How does a small protein grip a surface where charged side chains, flat rings and short nonpolar groups lie side by side? It must cover the greasy parts while leaving the polar ones with partners or access to water. That is the problem posed by this site on an ABM domain-containing protein, which spans helix, loop and strand.

Target sequence: MFGTIAKMKFKPGSVEKMQASMKEFEGRQVKGFLFNTVYRSQADPDEVWLVIGFEDEASYRANADNPETDRMARQMQEMMVAPPEWHDGEIVSMQRAEDRART

Starting minibinder, 93 residues: SEEAEESAERLEEEREELREALENGASEEEIREAFRDLQEAMVDFLKDNGYPKRMLRFMEYEPEDDIFLEYAEALLDYAEELMDRYEERKRRQ

The predicted pose of the binder on its target:
């Protein structure tokens, strides 16, 4: 598993617009996509942390050529006051409460 | 590693040029040119250091409105962070 944690800074009041943009991409089929979790910083309500996971690094990198990813990026750029800061890495462990309940 | 070192040196040079343009009150046209040059150096740096193409797409964006100067300073800060990560990685080797 491979993915990123991205720090993003938005114009005041734009996080709600960012959420609307993400809903537009909900249900979209992306090869190797596993999960997407978004945090809103408690210290700065205009700072967001995006956590994305893919099955492997190849599927993560192949997503870069996806036209829908490019359209989403363009929509978000106009709401942001800084370029995103990406922190790519291997996902070495992931656990969910429902996984434990099922076993 | 020679390619990564060369692109890192260029990144540092272009950071300095944009910083100087901002500090010296250069014309907006001159600041935007330095901004684009920094974006190009960042693209080369990201490619040479194995970053995914997904990140490069944000290096093509140039704000046209009044947030441009704030965005340009944020790009400088991000370039400095990338250099810090590169230097830390080098020390661990």
């Amino acid at each position: 598993m491979f993915g990123t944690i991205a720090k993003m800074k938005f114009k005041p009041g734009s996080v709600e617009k960012m959420q609307a943009s993400m809903k537009e991409f909900e249900g979209r089929q992306v090869k190797g996509f596993l999960f997407n979790t978004v945090y809103r910083s408690q210290a700065d309500p205009d700072e967001v942390w995006l956590v994305i996971g893919f099955e492997d690094e190849a599927s993560y990198r192949a997503n870069a050529d996806n036209p829908e990813t490019d359209r989403m990026a363009r929509q978000m750029q106009e709401m942001m006051v800084a370029p995103p800061e990406w922190h790519d890495g291997e996902i070495v462990s992931m656990q969910r409460a429902e996984d434990r309940a099922r076993t | 590693s020679e390619e990564a070192e060369e692109s890192a040196e260029r990144l540092e040079e272009e950071r300095e040029e944009l910083r100087e343009a901002l500090e010296n009150g250069a014309s907006e046209e001159e600041i935007r040119e330095a901004f684009r040059d920094l974006q190009e150096a960042m693209v080369d740096f990201l490619k040479d250091n194995g970053y995914p193409k997904r990140m490069l797409r944000f290096m093509e964006y140039e704000p046209e409105d009044d947030i441009f100067l704030e965005y340009a300073e944020a790009l400088l800060d991000y370039a400095e962070e990338l250099m810090d990560r590169y230097e830390e990685r080098k020390r661990r080797q």

All structures and binding effects here are predicted by computation, not measured in a laboratory. Each step edits the running best and is compared with it.

## Step 1

What does P52N+Y71K do to the starting design?

The variant is expected to be a much weaker binder, and the start remains the running best. Binder Pro52, in a loop, only grazes the target, whereas Tyr71 on helix 4 lies against the target's Val81, Ala82 and Pro83. Lysine probably covers that nonpolar loop poorly, but the variant has no reliable pose and either edit could contribute.

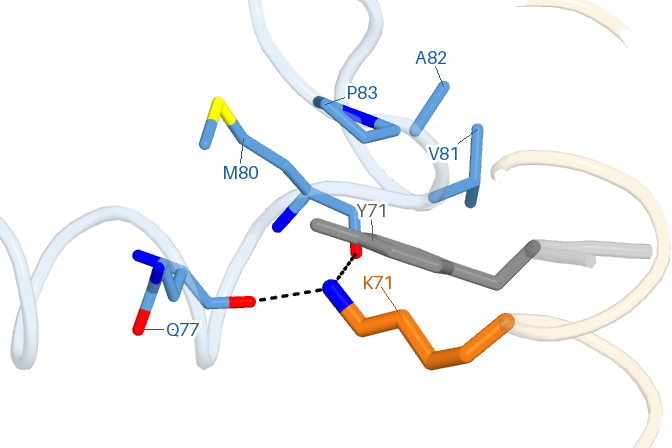
Y71K beside target Val81, Ala82 and Pro83, with the old side chain in gray, the new one in orange and target residues in blue. Throughout, dashed lines are the polar contacts of just the one model drawn; the description keeps to bonds found in a majority of the models.

## Step 2

How does E70Y+R85N, on helix 4, fare?

Predicted binding is weaker, so both edits are dropped. Binder Glu70 only brushes target Val81, while Arg85 hydrogen-bonds to the target's Trp86 backbone and His87 and also rests against His87. Asparagine may be too short to do the same, though the new arrangement is uncertain and the edits cannot be separated.

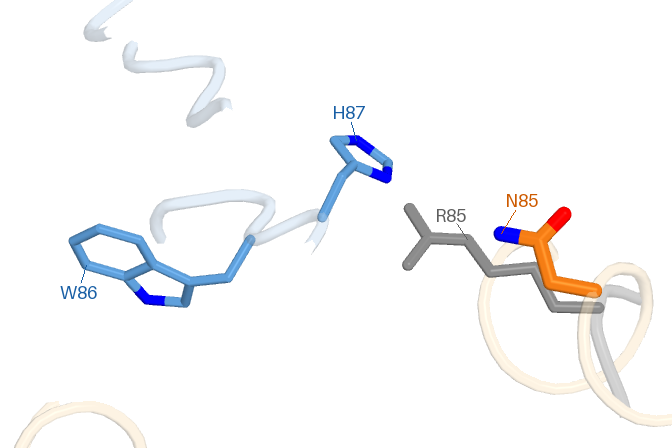
R85N near target Trp86 and His87.

## Step 3

What follows from D65Y+Y71M?

The pair is predicted to diminish binding sharply and is discarded. Binder Asp65, in a loop, has only marginal contact with target Lys11. Methionine keeps position 71 nonpolar but lacks the broad ring that covers target Val81 to Pro83. Shape may therefore matter, although no dependable complex emerges and the new Tyr65 could share the blame.

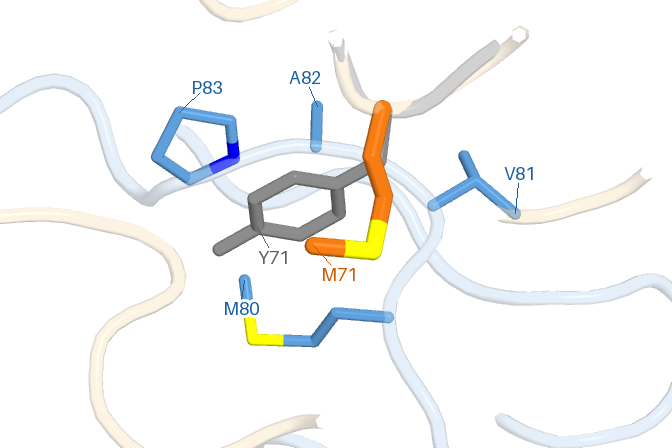
Y71M, laid onto the earlier design's pose, near target Val81, Ala82 and Pro83.

## Step 4

What is the effect of K53A+A74L?

It is predicted to be very damaging, and the start stands. Binder Lys53 on helix 3 lightly touches target Ala64 and Asp65, and binder Ala74 on helix 4 sits against target Ala82. Two alanines allow a close approach that leucine could obstruct. This is an inference, since the variant's placement is unresolved and a positive charge is removed too.

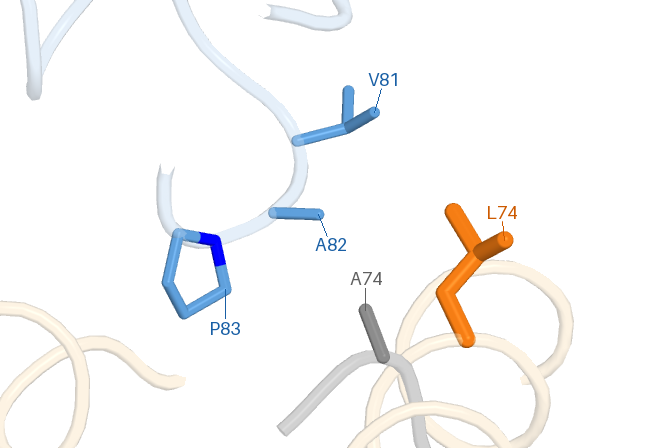
A74L beside target Val81, Ala82 and Pro83.

## Step 5

Where does Y71I+A74L leave the design?

Predicted binding is far weaker, and neither edit is kept. Both binder residues originally touch target Ala82, so the pair reshapes one patch twice, exchanging a ring for a branched chain and enlarging its small neighbor. No trustworthy pose results, suggesting that nonpolar character alone is not enough here.

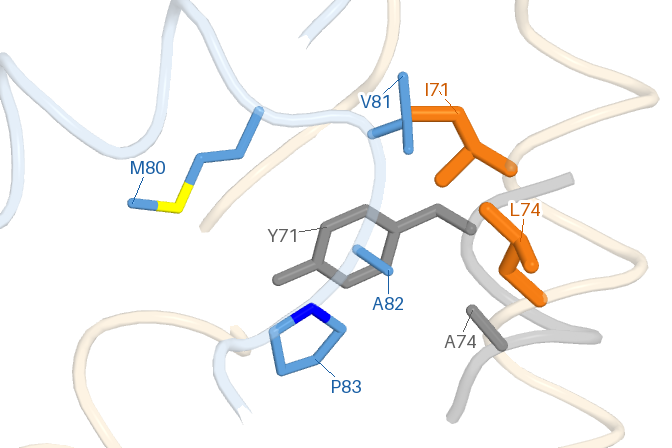
Y71I+A74L next to target Val81, Ala82 and Pro83.

## Step 6

What happens with Y71R alone?

This variant is expected to be a weaker binder and is set aside. Arginine has a flat tip, but it is charged and sits on a flexible chain, and the complex cannot be modelled with confidence. This isolated edit, along with the three paired replacements, suggests that binder Tyr71 suits the target's Val81 to Pro83 loop because of its rigid, uncharged ring.

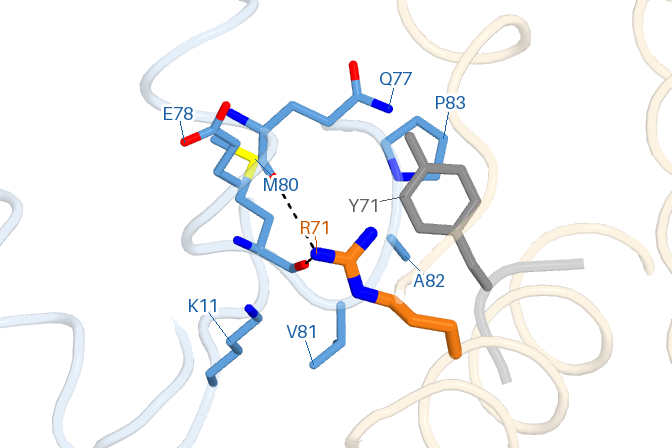
Y71R with target residues including Lys11, Glu78, Val81, Ala82 and Pro83.

## Step 7

How does the single edit E70M turn out?

It is predicted to diminish binding, so glutamate stays. Binder Glu70 scarcely meets target Val81, and methionine might seem a natural partner for valine, yet the variant finds no convincing pose. The contacts do not explain this loss. It does mean that position 70 could have contributed in step 2.

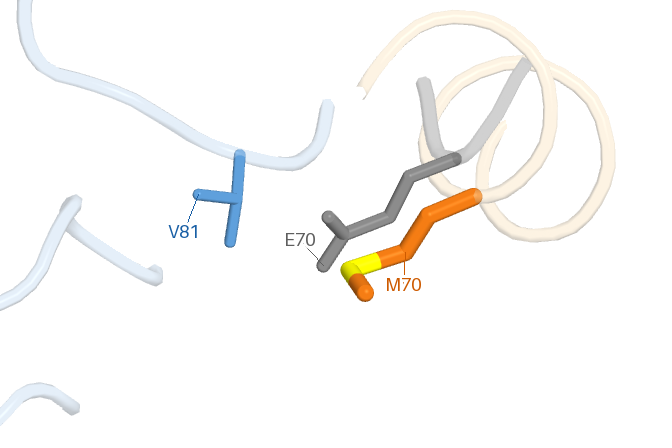
E70M near target Val81.

## Step 8

What comes of L75V+E81K on helix 4?

The pair is predicted to be tolerated, with about the same binding, and the running best is unchanged. Binder Val75 touches target Pro83 as leucine does. Lys81 turns a repulsion with target Glu85 into a salt bridge, but lies near the like-charged target Lys7. Elsewhere, binder Met59 gains contact with Pro83, while Tyr78 loses its hydrogen bond to the Trp86 backbone and Arg85 its packing on His87. Gains and losses plausibly cancel.

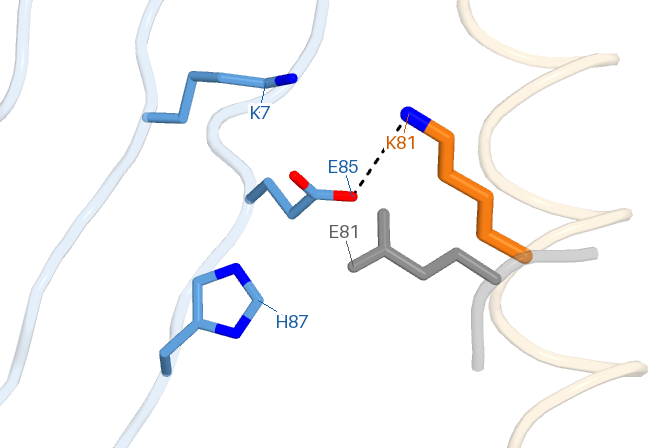
E81K among target Lys7, Glu85 and His87.

## Step 9

What does A74W do by itself?

Predicted binding is weaker, and the edit is rejected. Tryptophan puts a double ring where binder Ala74 meets target Ala82 with just a methyl group, and the pose becomes uncertain. Together with the two leucine variants, this suggests that there is little spare room at position 74.

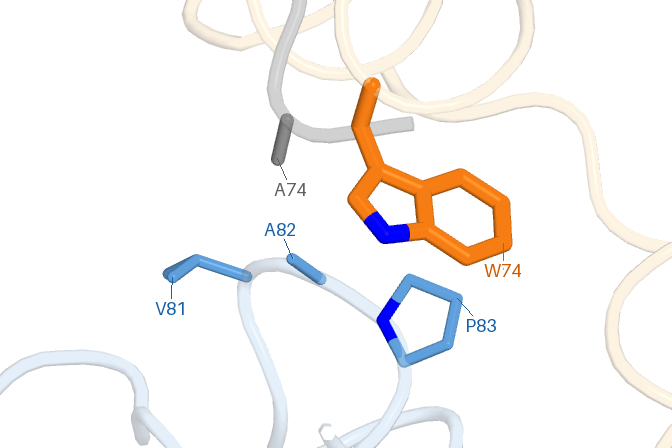
A74W beside target Val81, Ala82 and Pro83.

## Step 10

How does the design respond to F58K+Y78M?

It is expected to be a far weaker binder, so the start is retained. Binder Phe58 on helix 3 nestles among target Ala73, Gln77, Pro84 and Trp86. Tyr78 on helix 4 rests on target Glu85 and hydrogen-bonds to the Trp86 backbone. Lysine would bring charge into a largely nonpolar pocket, and methionine lacks tyrosine's hydroxyl. Either could matter, and there is no reliable pose to distinguish them.

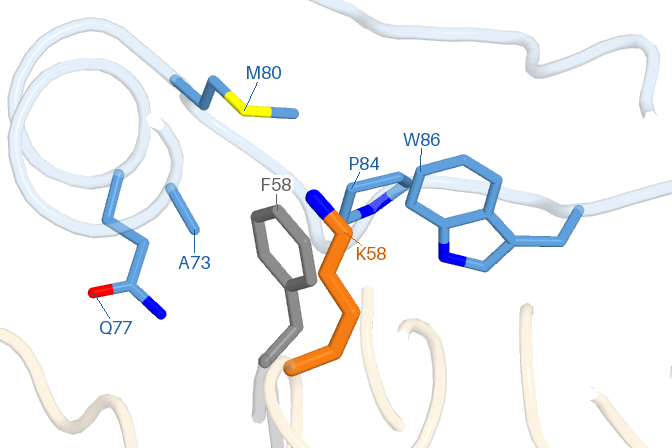
F58K, laid onto the earlier design's pose, among target Ala73, Gln77, Pro84 and Trp86.

## Step 11

What is the result of Y61S+E81Y?

The pair is predicted to be damaging and is not carried forward. Binder Tyr61, in a loop, leans on target Gln77, and serine offers much less surface. Tyrosine at binder position 81 removes a negative charge near target Glu85 but adds bulk. With the new pose in doubt, the loss cannot be assigned to either edit.

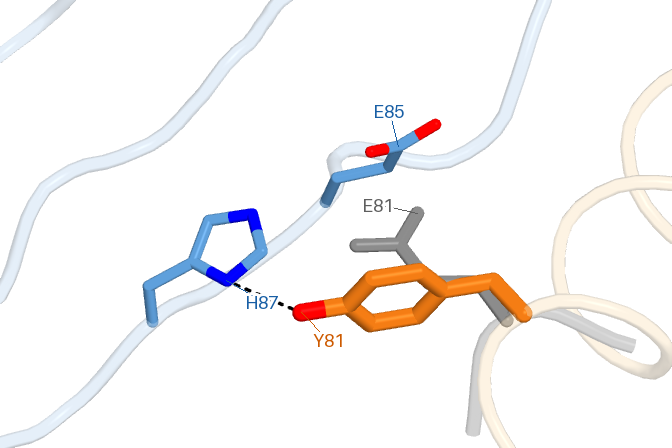
E81Y near target Glu85 and His87.

## Step 12

What does L75M change?

It is predicted to boost binding greatly and becomes the running best. Binder Met75 packs against target Pro83, just as leucine does. Elsewhere, binder Tyr78 gains contact with Pro83 and Arg54 forms a backbone-to-backbone hydrogen bond with target Ala64, while the hydrogen bonds from Arg57 to Gln77 and from Tyr78 to Trp86 disappear. Methionine's longer, unbranched chain may fit the proline better than leucine or valine, though the contacts alone do not account for so large a gain.

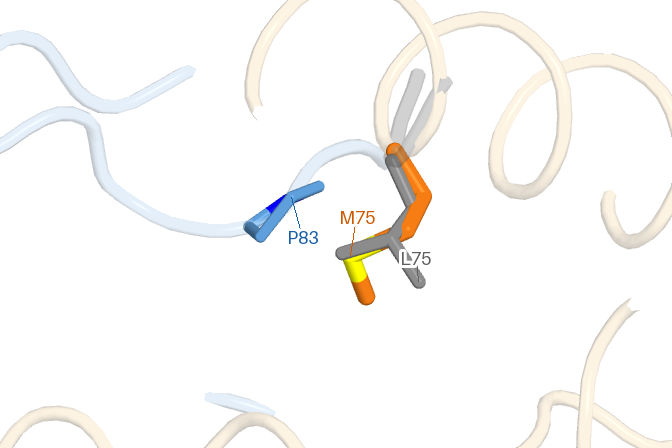
L75M beside target Pro83.

## Step 13

How does M55H+I67V compare with the running best?

Predicted binding is stronger, and both edits are kept. On helix 3, binder His55 preserves methionine's packing on target Trp86 and adds a hydrogen bond to target Asp88. A polar ring seems well suited to this boundary between aromatic and acidic residues. In the binder's loop, Val67 keeps contact with target Val81 and also touches Lys11. Binder Pro52 and Arg54 lose contacts with target Ala64, and Arg85 stops packing on His87. Neither edit can be credited alone.

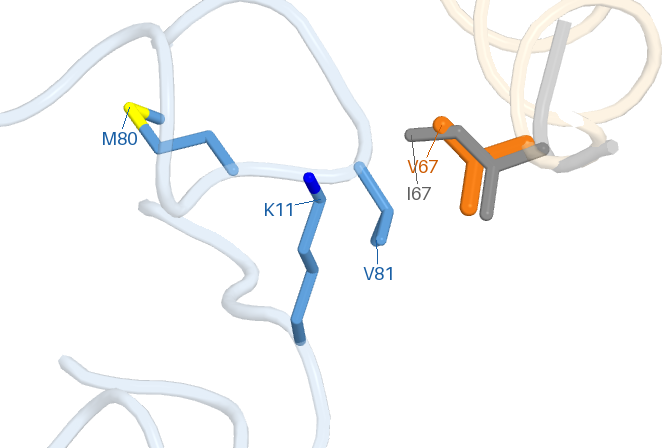
I67V near target Lys11, Met80 and Val81.

## Step 14

What happens on adding F58W+R85V?

The pair is predicted to diminish binding, so the step 13 design stays. Binder Trp58 keeps target Ala73, Gln77 and Pro84 and reaches Met76 and Met80, but loses Trp86. Val85 makes no lasting contact, giving up arginine's hydrogen bonds to target Trp86 and His87. Binder Arg54 regains its backbone bond with Ala64. The losses around Trp86 may outweigh these gains, but either edit could be responsible.

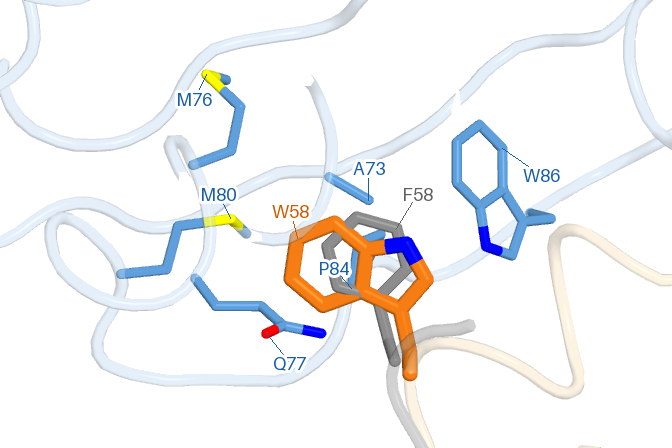
F58W among target Ala73, Met76, Gln77, Met80, Pro84 and Trp86.

## Step 15

How does E17K+F58M fare?

The variant is expected to be a stronger binder and becomes the running best. Binder Met58 keeps all of phenylalanine's partners, including target Trp86, and adds a backbone hydrogen bond to Gln77. Nearby, binder Pro52 returns to target Ala64, Arg54 bonds to that residue's backbone and His55 packs on Asp88. Pro52 leaves target Arg61, Arg54 stops packing on Tyr60, and the salt bridge from binder Asp65 to target Lys11 is lost.

A flexible nonpolar chain may settle into the pocket more easily. Position 17 on helix 1 has no steady target contact before or after, but its charge reversal could still contribute.

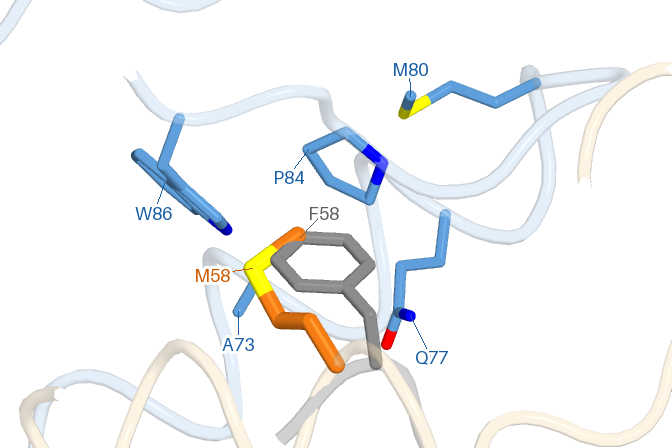
F58M among target Ala73, Gln77, Pro84 and Trp86.

## Step 16

What does M59I+E64L do?

Predicted binding is weaker, and both edits are dropped. Binder Met59 on helix 3 packs on target Pro83, which the shorter isoleucine hardly reaches. Binder Glu64, in a loop, forms a salt bridge with target Lys11 that leucine cannot make. Tyr78 gains contact with Pro83, while His55 loses its packing on Asp88. Lost reach and lost charge pairing are both plausible causes.

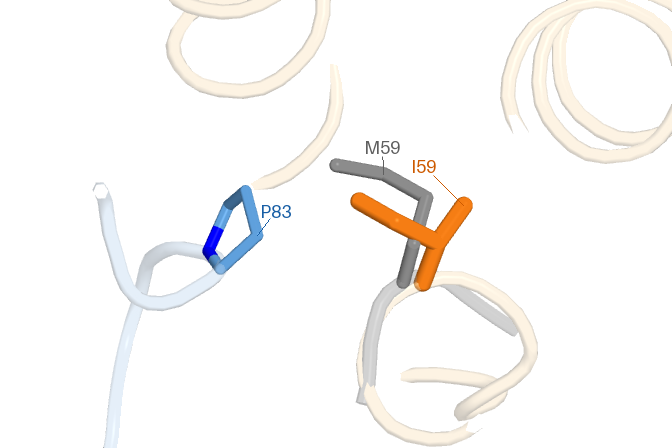
M59I beside target Pro83.

## What the target wants

The best design overall comes from step 15 and carries E17K+M55H+F58M+I67V+L75M. Its interface is modelled with confidence, and it is expected to be a much stronger binder than the start.

Final sequence: SEEAEESAERLEEEREKLREALENGASEEEIREAFRDLQEAMVDFLKDNGYPKRHLRMMEYEPEDDVFLEYAEAMLDYAEELMDRYEERKRRQ

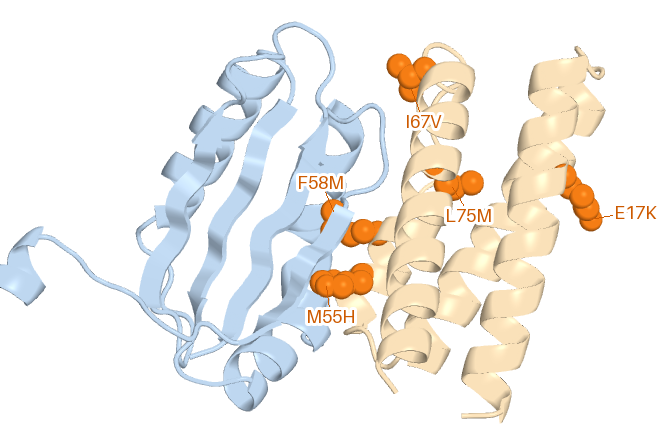
The final complex, with the target in pale blue, the binder in pale orange and side chains that differ from the start as orange spheres.

The predictions favor close nonpolar cover of the target's Val81 to Pro83 loop: an aromatic ring at binder position 71, a small residue at 74 and methionine at 75, supported by Met59 and Val67. For the pocket lined by target Ala73, Gln77, Pro84 and Trp86, they favor an uncharged side chain at 58 that retains contact with Trp86, as methionine does.

Around this core, the favored design supplies polar partners. Binder His55 meets target Asp88, Tyr78 and Arg85 hydrogen-bond to the Trp86 backbone, and Arg85 also bonds to His87. Binder Arg57 pairs with target Asp70 and Glu64 with Lys11, while Arg54 engages Tyr60 and Ala64, and Tyr61 covers Gln77 and Glu78.

The predictions argue most directly against arginine at 71, a bulky ring at 74 and methionine in place of Glu70. On the less certain evidence of paired edits, they also discourage other replacements of Tyr71, charge or extra bulk at 58, shorter side chains at 59, 61 and 85, and removing the polar groups at 64 and 78.